# Fitting a nanobody to an HPr domain-containing protein

The starting design is a 117-residue nanobody lying against a largely helical face of its target, an HPr domain-containing protein from Bacillaceae.

Target sequence: MKEIMSANVIILNKFNMKKMLEIYQTAKQFKGSTYLYCRHRAVDAENLPKLVSFLLTLESGSMVKIIAEGEDVSKHLDGIQSICTSDISLMQKSKKHFLNTSETFQI

Starting nanobody: QVQLVESGGGLVQSGDSLRLSCTASGRTFSIDVMGWYRQAPGKRRELVADILDWGYTAYADSVKGRFTISRDNTKDTVYLQMNSLKPEDTAVYYCNAYTLADLAEYWGKGTQVTVSS

Backbone model:
Amino acid sequence: MKEIMSANVIILNKFNMKKMLEIYQTAKQFKGSTYLYCRHRAVDAENLPKLVSFLLTLESGSMVKIIAEGEDVSKHLDGIQSICTSDISLMQKSKKHFLNTSETFQI
Amino acid sequence: QVQLVESGGGLVQSGDSLRLSCTASGRTFSIDVMGWYRQAPGKRRELVADILDWGYTAYADSVKGRFTISRDNTKDTVYLQMNSLKPEDTAVYYCNAYTLADLAEYWGKGTQVTVSS
């Protein structure tokens, strides 16, 4: 079943490059898509050069919205929280929304 | 497995410069991240600077504009040029390396940097 969830976080500290790569790897292994949004900028977490550039420009106090679509989105967002625990506020997750997959509905 | 060997630490006066280097050895493919952390007595280890194998860099706010990280991928060596040193920069500096393929992180033994006023 395909799910959609967003989460808002406040950036507390700058990320080191290890954490940026771990976010990338988590998004790459996730069965779905992961997007990060700040102000008017958005990035696909599976695009490593753009993800790093996006994260490098974040300042302390910035609000970032993470949008996950796929399987087990709440668990996926928890994984990202775990990577970034000291560098972000606790995620404020949205309600989970459900999308039927191709076997029931057409998107 | 990767071994990291630091050099270049020492005792200097406020305003001086030092250059740290760290060479990775052992059987490995590319190292995705190399960097420097520091730990002053009674404080947590903190990031100073790190660098991706394709050249992206990040710095702690306290060192930005004074320190420059660079790496030579042909030698698996990372450098930290530390200019305009302050007593607050006194710490043990640790080399760090990270390989994404193995999700493995490596640390050097550290090198002492002491800045007197």

Numbering runs sequentially along each chain, not by an antibody scheme. The binder's V33, L52, Y98 and L100 gather around the target's hydrophobic L21, while W54 and Y56 in CDR2 cover the target's L48, V52 and L56. Binder residues Y37, D50 and Y98 hydrogen-bond to the target's N16, M17 backbone and E22, respectively.

All structures here, and all judgments of whether binding rises, falls or holds, are computed rather than measured. Each mutant is built from and compared with the reference, the best design so far.

## 1. D to L at position 50

The binder's D50, in CDR2, rests against the target's M17 and hydrogen-bonds to its backbone. The swap deserves attention because it is predicted to impair binding severely.

The mutant has no reliable modelled pose. Leucine is similar in size to aspartate but cannot accept a hydrogen bond, so the backbone link is probably what it lacks.

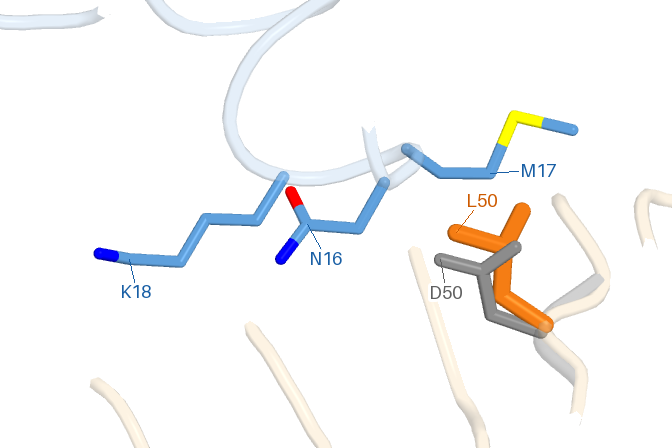
D to L at position 50, overlaid on the reference pose near N16, M17 and K18, with the old side chain gray, the new one orange and target residues blue. Only one of the repeated predictions is pictured each time, with dashes for its possible hydrogen bonds; the text counts only contacts that most of the models share.

## 2. L to K at position 103

L103, in the binder's CDR3, has no lasting contact with the target. In the lysine mutant, the predicted hold is much stronger, and this design becomes the reference.

K103 only grazes the target's Q25, and several binder contacts disappear, including Y98 with L21 and E105 with K18. The contacts do not explain the gain, though lysine may suit an exposed position better than leucine.

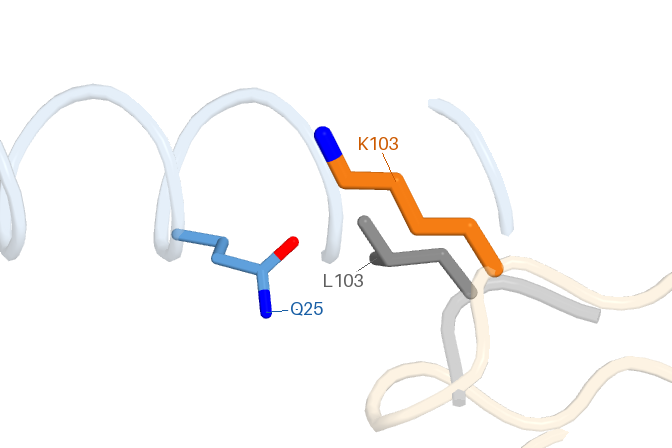
L to K at position 103, with the target's Q25.

## 3. L to K at position 100

The binder's L100, also in CDR3, lies against L21 and Q25 on a target helix. With lysine here, predicted affinity falls far below that of the reference.

No dependable pose emerges. A likely reason is that lysine brings a charge to a hydrophobic patch and covers L21 less well than branched leucine.

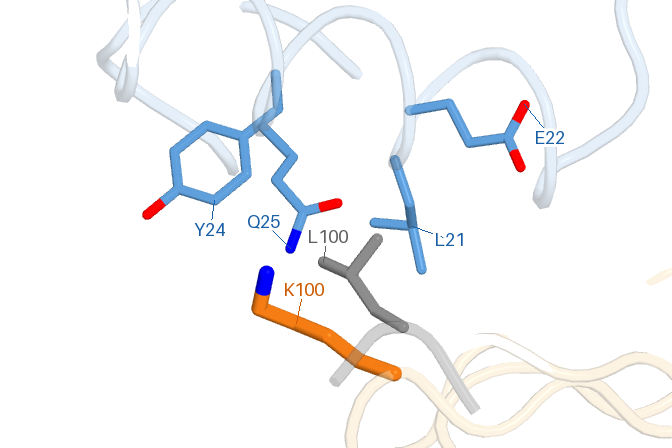
L to K at position 100, overlaid on the reference pose beside the target's L21, E22, Y24 and Q25.

## 4. A to F at position 58

A58, in the binder's CDR2, makes only faint contact with the target's M17 and L56. With phenylalanine, the modelled complex seems far more loosely bound.

The binder's placement becomes uncertain. Although the nearby target residues are hydrophobic, the space beside them is probably too small for a rigid ring.

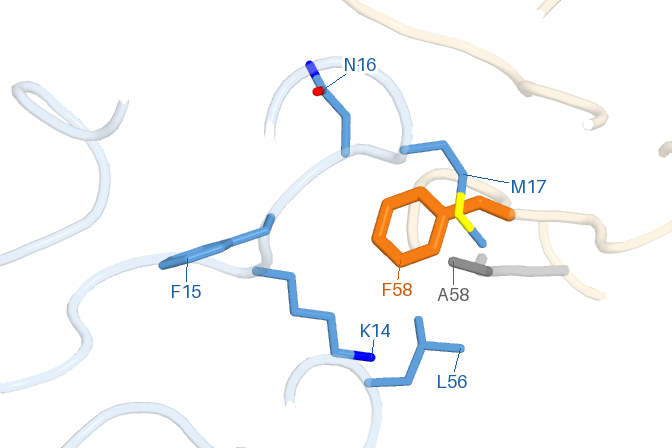
A to F at position 58, with the target's K14, F15, N16, M17 and L56.

## 5. Y to H at position 56 and A to T at position 58

The binder's Y56 spreads over the target's V52, S53 and L56, while A58 brushes M17 and L56. When both swaps are present, the hold is expected to loosen greatly.

This mutant also lacks a trustworthy pose. Histidine may be too polar for the patch, or threonine's branch may crowd position 58, but the two effects cannot be separated.

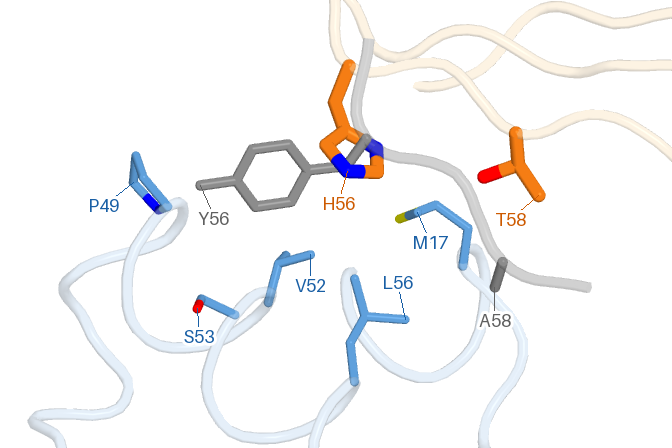
Y to H at position 56 and A to T at position 58, with the target's M17, P49, V52, S53 and L56.

## 6. T to S at position 57 and L to Y at position 100

The binder's T57, in CDR2, lightly touches the target's M17 and L56, and L100 sits against L21 and Q25. Together, the swaps amount to a predicted loss for binding.

S57 keeps the same faint contacts. Y100 meets E22 and Q25 but leaves L21, as does the binder's V33. Uncovering L21 may be the cost, although this pair alone cannot assign it to either swap.

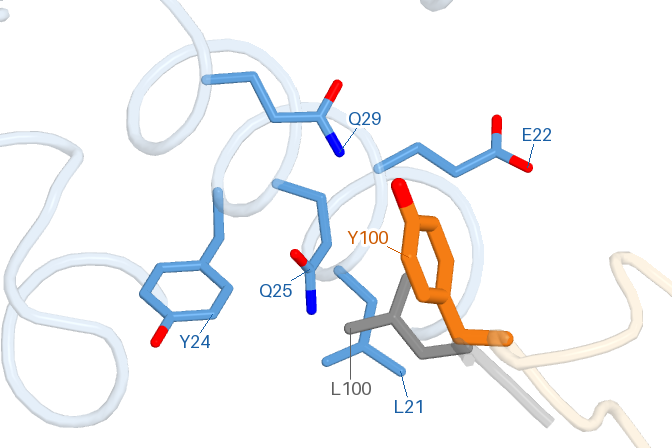
L to Y at position 100, with the target's L21, E22, Y24, Q25 and Q29.

## 7. L to Y at position 100

Here tyrosine replaces the binder's L100, the neighbor of the target's L21 and Q25, while T57 stays. The swap is instructive because, even alone, it is predicted to impair binding greatly.

Y100 lies along E22 and Q25 and hydrogen-bonds to the target's Q29. Meanwhile, the binder's V33 loses L21, and L52 loses both L21 and V52. The new bond apparently cannot repay the lost hydrophobic contact. Serine at position 57 may have softened the damage in mutant 6, though its own contacts do not show how.

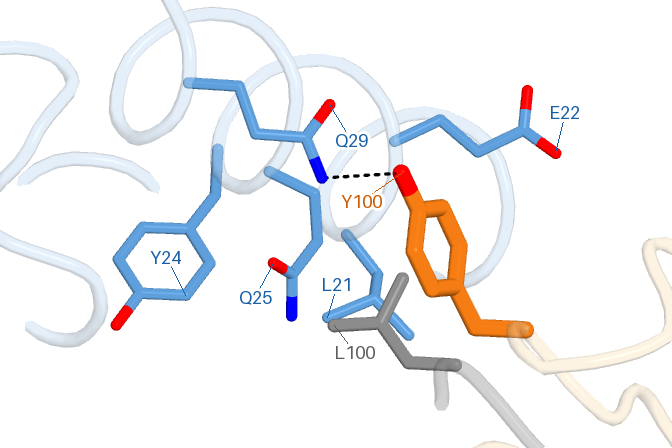
L to Y at position 100 as a single swap, with the target's L21, E22, Y24, Q25 and Q29.

## 8. Y to W at position 98

The binder's Y98, in CDR3, lies against the target's K18 and E22 and hydrogen-bonds to E22. In the tryptophan mutant, the computed hold is weaker.

W98 reaches L21 as well but loses that bond. The binder's Y37 and N96 now hydrogen-bond to K18, and K103 forms a salt bridge with E22. However, Y37 gives up its bond to N16, and D32 and V33 leave L21. The larger ring seems to disturb more than these additions repay.

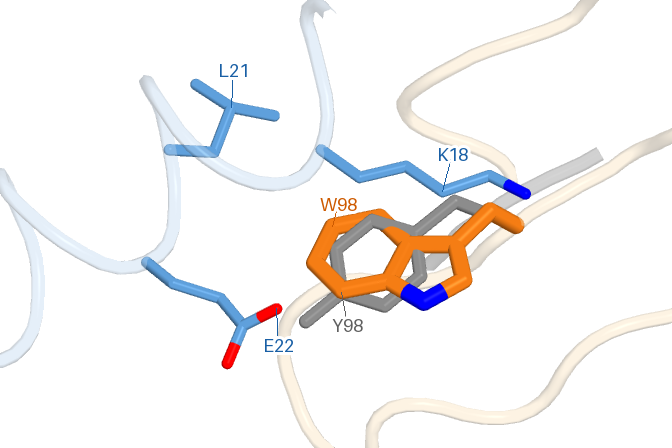
Y to W at position 98, with the target's K18, L21 and E22.

## 9. A to N at position 58

The binder's A58 still only skims the target's M17 and L56. With asparagine, predicted affinity improves, and the mutant becomes the reference.

N58 settles against both residues and hydrogen-bonds to the backbone of the target's F15, while the binder's E105 regains K18. The amide probably fits where phenylalanine could not, and it supplies a polar partner that alanine lacks.

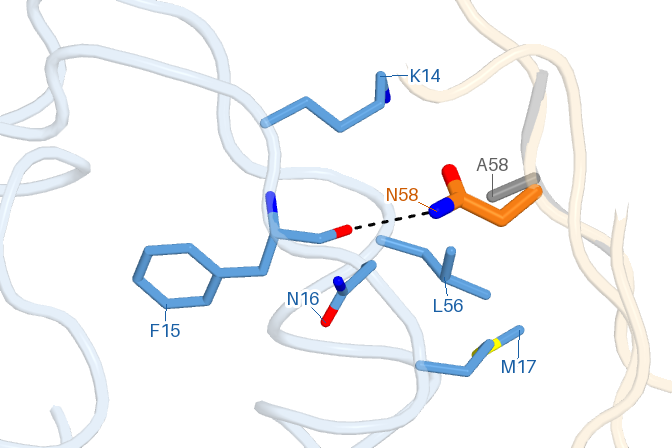
A to N at position 58, with the target's K14, F15, N16, M17 and L56.

## 10. D to Y at position 50

The binder's D50 touches the target's M17 and bonds to its backbone. With tyrosine in its place, the modelled complex seems much more loosely bound.

No convincing pose is found. Tyrosine can hydrogen-bond, but its hydroxyl sits at the far end of a bulky ring. Taken with the leucine mutant, this suggests that the site needs a short polar side chain.

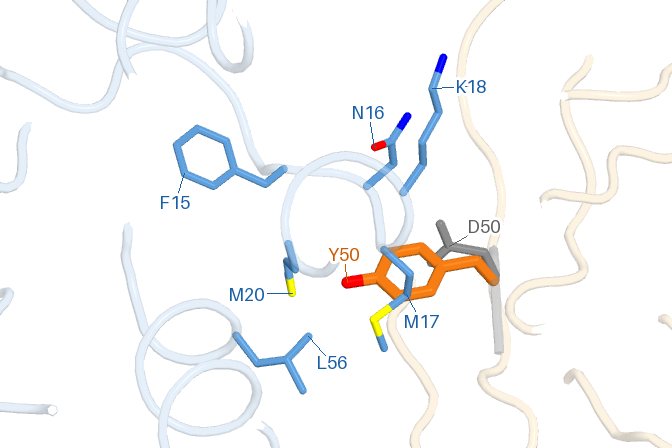
D to Y at position 50, overlaid on the reference pose among the target's F15, N16, M17, K18, M20 and L56.

## 11. V to A at position 33

V33, in the binder's CDR1, nestles against the target's M17 and L21. With alanine present, binding is expected to hold about steady, so the reference stays.

A33 hardly reaches either residue. The binder's Y98 gains L21 and L100 gains Y24, while D32 loses L21, N58 loses M17, and Y56 loses a hydrogen bond to S53. These changes appear to cancel.

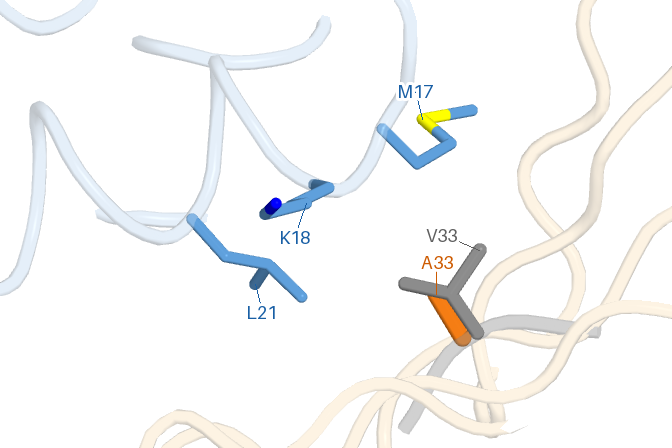
V to A at position 33, with the target's M17, K18 and L21.

## 12. V to Q at position 33 and T to I at position 57

The binder's V33 contacts the target's M17 and L21, and T57 brushes M17 and L56. This pair is a large predicted loss for binding.

Both new side chains touch the target only lightly, and the changes elsewhere match those of mutant 11, so the contacts do not explain the drop. Glutamine may be too long and polar for its surroundings, but isoleucine could also be responsible.

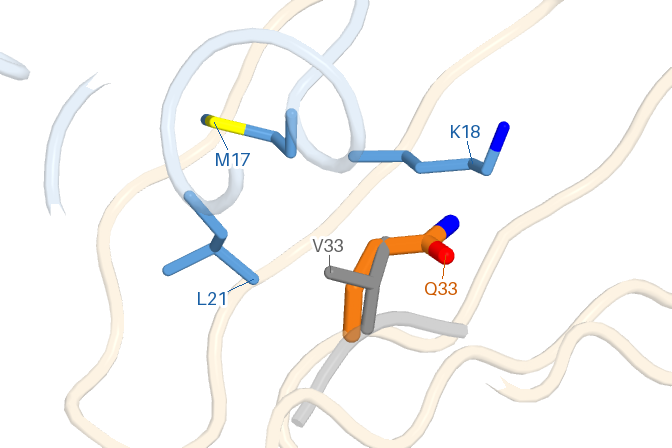
V to Q at position 33, with the target's M17, K18 and L21.

## 13. V to A at position 33 and Y to V at position 56

The binder's V33 meets the target's M17 and L21, while Y56 covers V52, S53 and L56 and hydrogen-bonds to S53. The pair merits a look because it is predicted to improve binding. Both swaps enter the reference.

A33 makes only slight contact, and V56 rests against M17. The binder's Y98 gains L21 and L100 trades E22 for Y24, while D32 leaves L21. Since alanine alone was neutral, the gain probably comes from V56, by itself or together with A33. A compact hydrophobic side chain may let the binder seat better around M17.

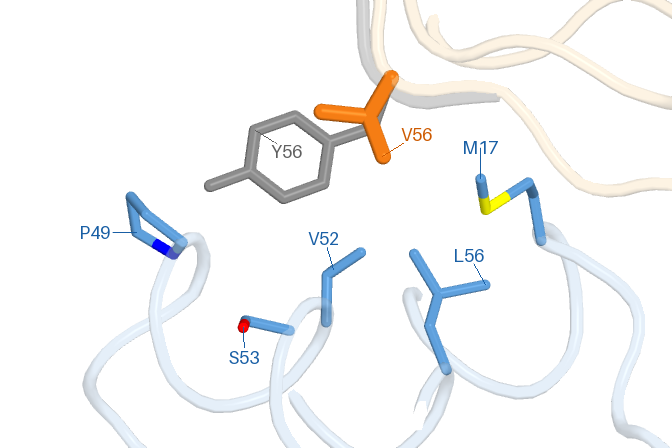
Y to V at position 56, with the target's M17, P49, V52, S53 and L56.

## 14. D to L at position 32 and D to Q at position 50

D32, in the binder's CDR1, grazes the target's L21. D50 contacts N16 and M17 and keeps its backbone bond. In the double mutant, the predicted hold is far weaker.

The pose cannot be established with confidence. Glutamine is polar but longer and uncharged, and a poor fit would agree with the other swaps at position 50. Leucine at position 32 may contribute too.

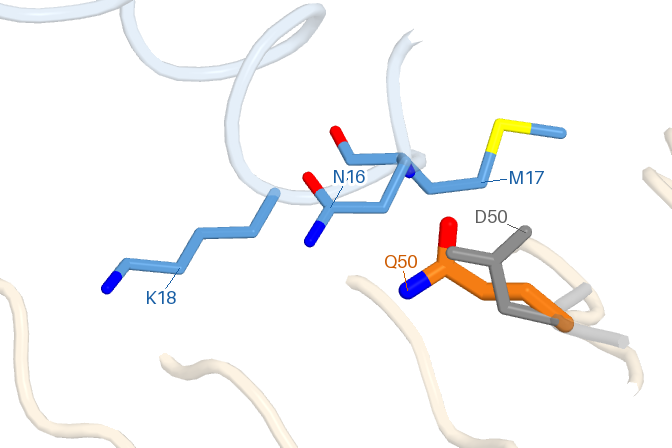
D to Q at position 50, overlaid on the reference pose near the target's N16, M17 and K18.

## 15. E to K at position 105

The binder's E105, in CDR3, lies against the target's K18 and forms a salt bridge with it. After the swap, computed affinity is greatly diminished.

K105 still touches K18, but the salt bridge is gone, the pose shifts, and the binder's L100 loses Y24. Replacing attraction with repulsion between two lysines is the likely cause.

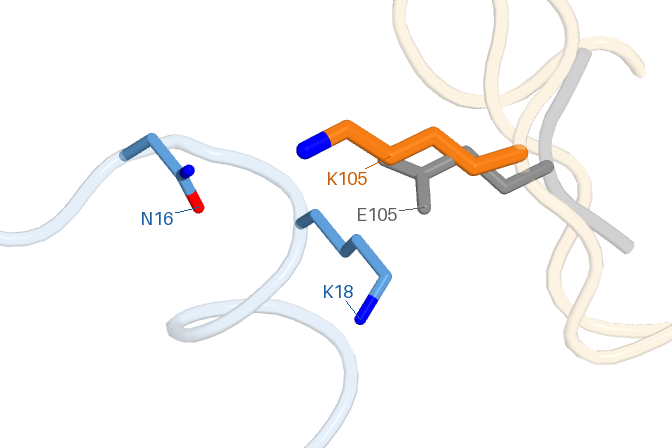
E to K at position 105, with the target's N16 and K18.

## 16. D to L at position 102

D102, in the binder's CDR3, makes no consistent contact with the target. With leucine, the modelled complex seems about as tightly bound, and the reference is kept.

L102 also stays clear of the target, which probably explains why so different a side chain matters so little.

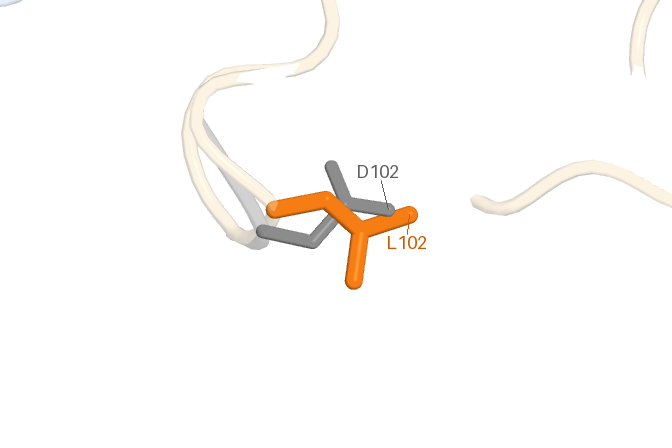
D to L at position 102, with no target residue close enough to be drawn.

## 17. D to Y at position 32

The binder's D32 just reaches the target's L21. With tyrosine present, the hold is expected to loosen, so the swap is not kept.

Y32 makes fuller contact with L21, and the binder's K103 settles against Q25. These additions do not explain the loss, and they show that more contact need not mean better predicted binding.

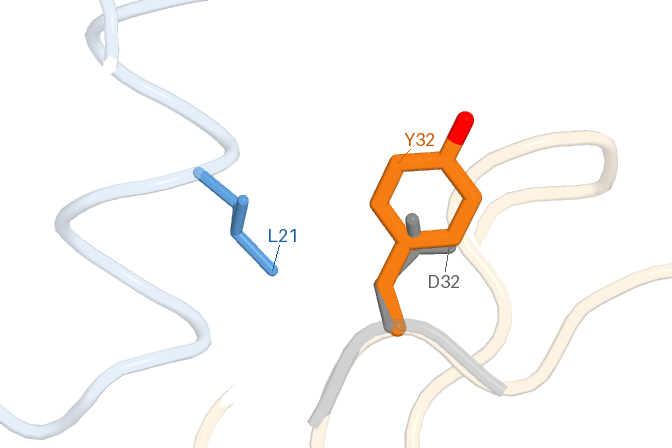
D to Y at position 32, with the target's L21.

## What the predictions favor

The best design is mutant 13, which carries V to A at position 33, Y to V at position 56, A to N at position 58 and L to K at position 103. Its interface is modelled with confidence, and it is predicted to bind far better than the starting design.

Final nanobody: QVQLVESGGGLVQSGDSLRLSCTASGRTFSIDAMGWYRQAPGKRRELVADILDWGVTNYADSVKGRFTISRDNTKDTVYLQMNSLKPEDTAVYYCNAYTLADKAEYWGKGTQVTVSS

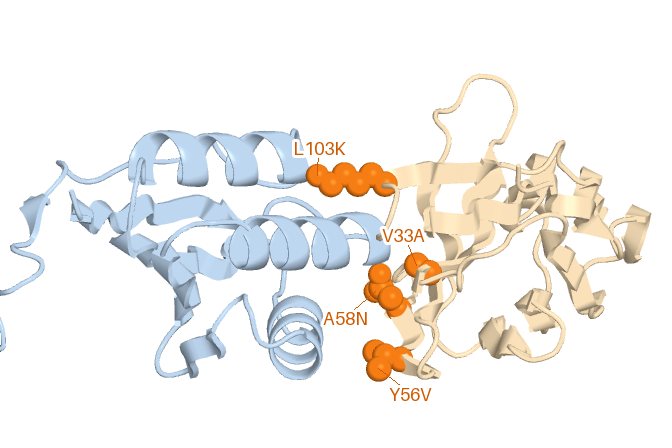
The final complex, with the target pale blue, the binder pale orange and the side chains that differ from the start as orange spheres.

The predictions favor compact hydrophobic cover for the target's M17 and L21, supplied by the binder's L52, V56 and L100. Around that center, they favor polar side chains of the appropriate reach: D50 for the M17 backbone, N58 for the F15 backbone, Y98 for E22 and an acidic E105 for K18. The binder's Y37 and L47 at N16, and W54 at L48, complete the interface but were never varied. Position 33 accepts a small alanine, position 102 tolerates leucine, and position 103 prefers lysine to leucine.

The swaps to avoid, by these predictions, are any tested replacement of the binder's D50, a large ring at position 32, 58 or 100, tryptophan at 98, and lysine at 100 or 105. This target appears to reward side chains that fit closely and meet its backbone and charges, and to gain little from added bulk.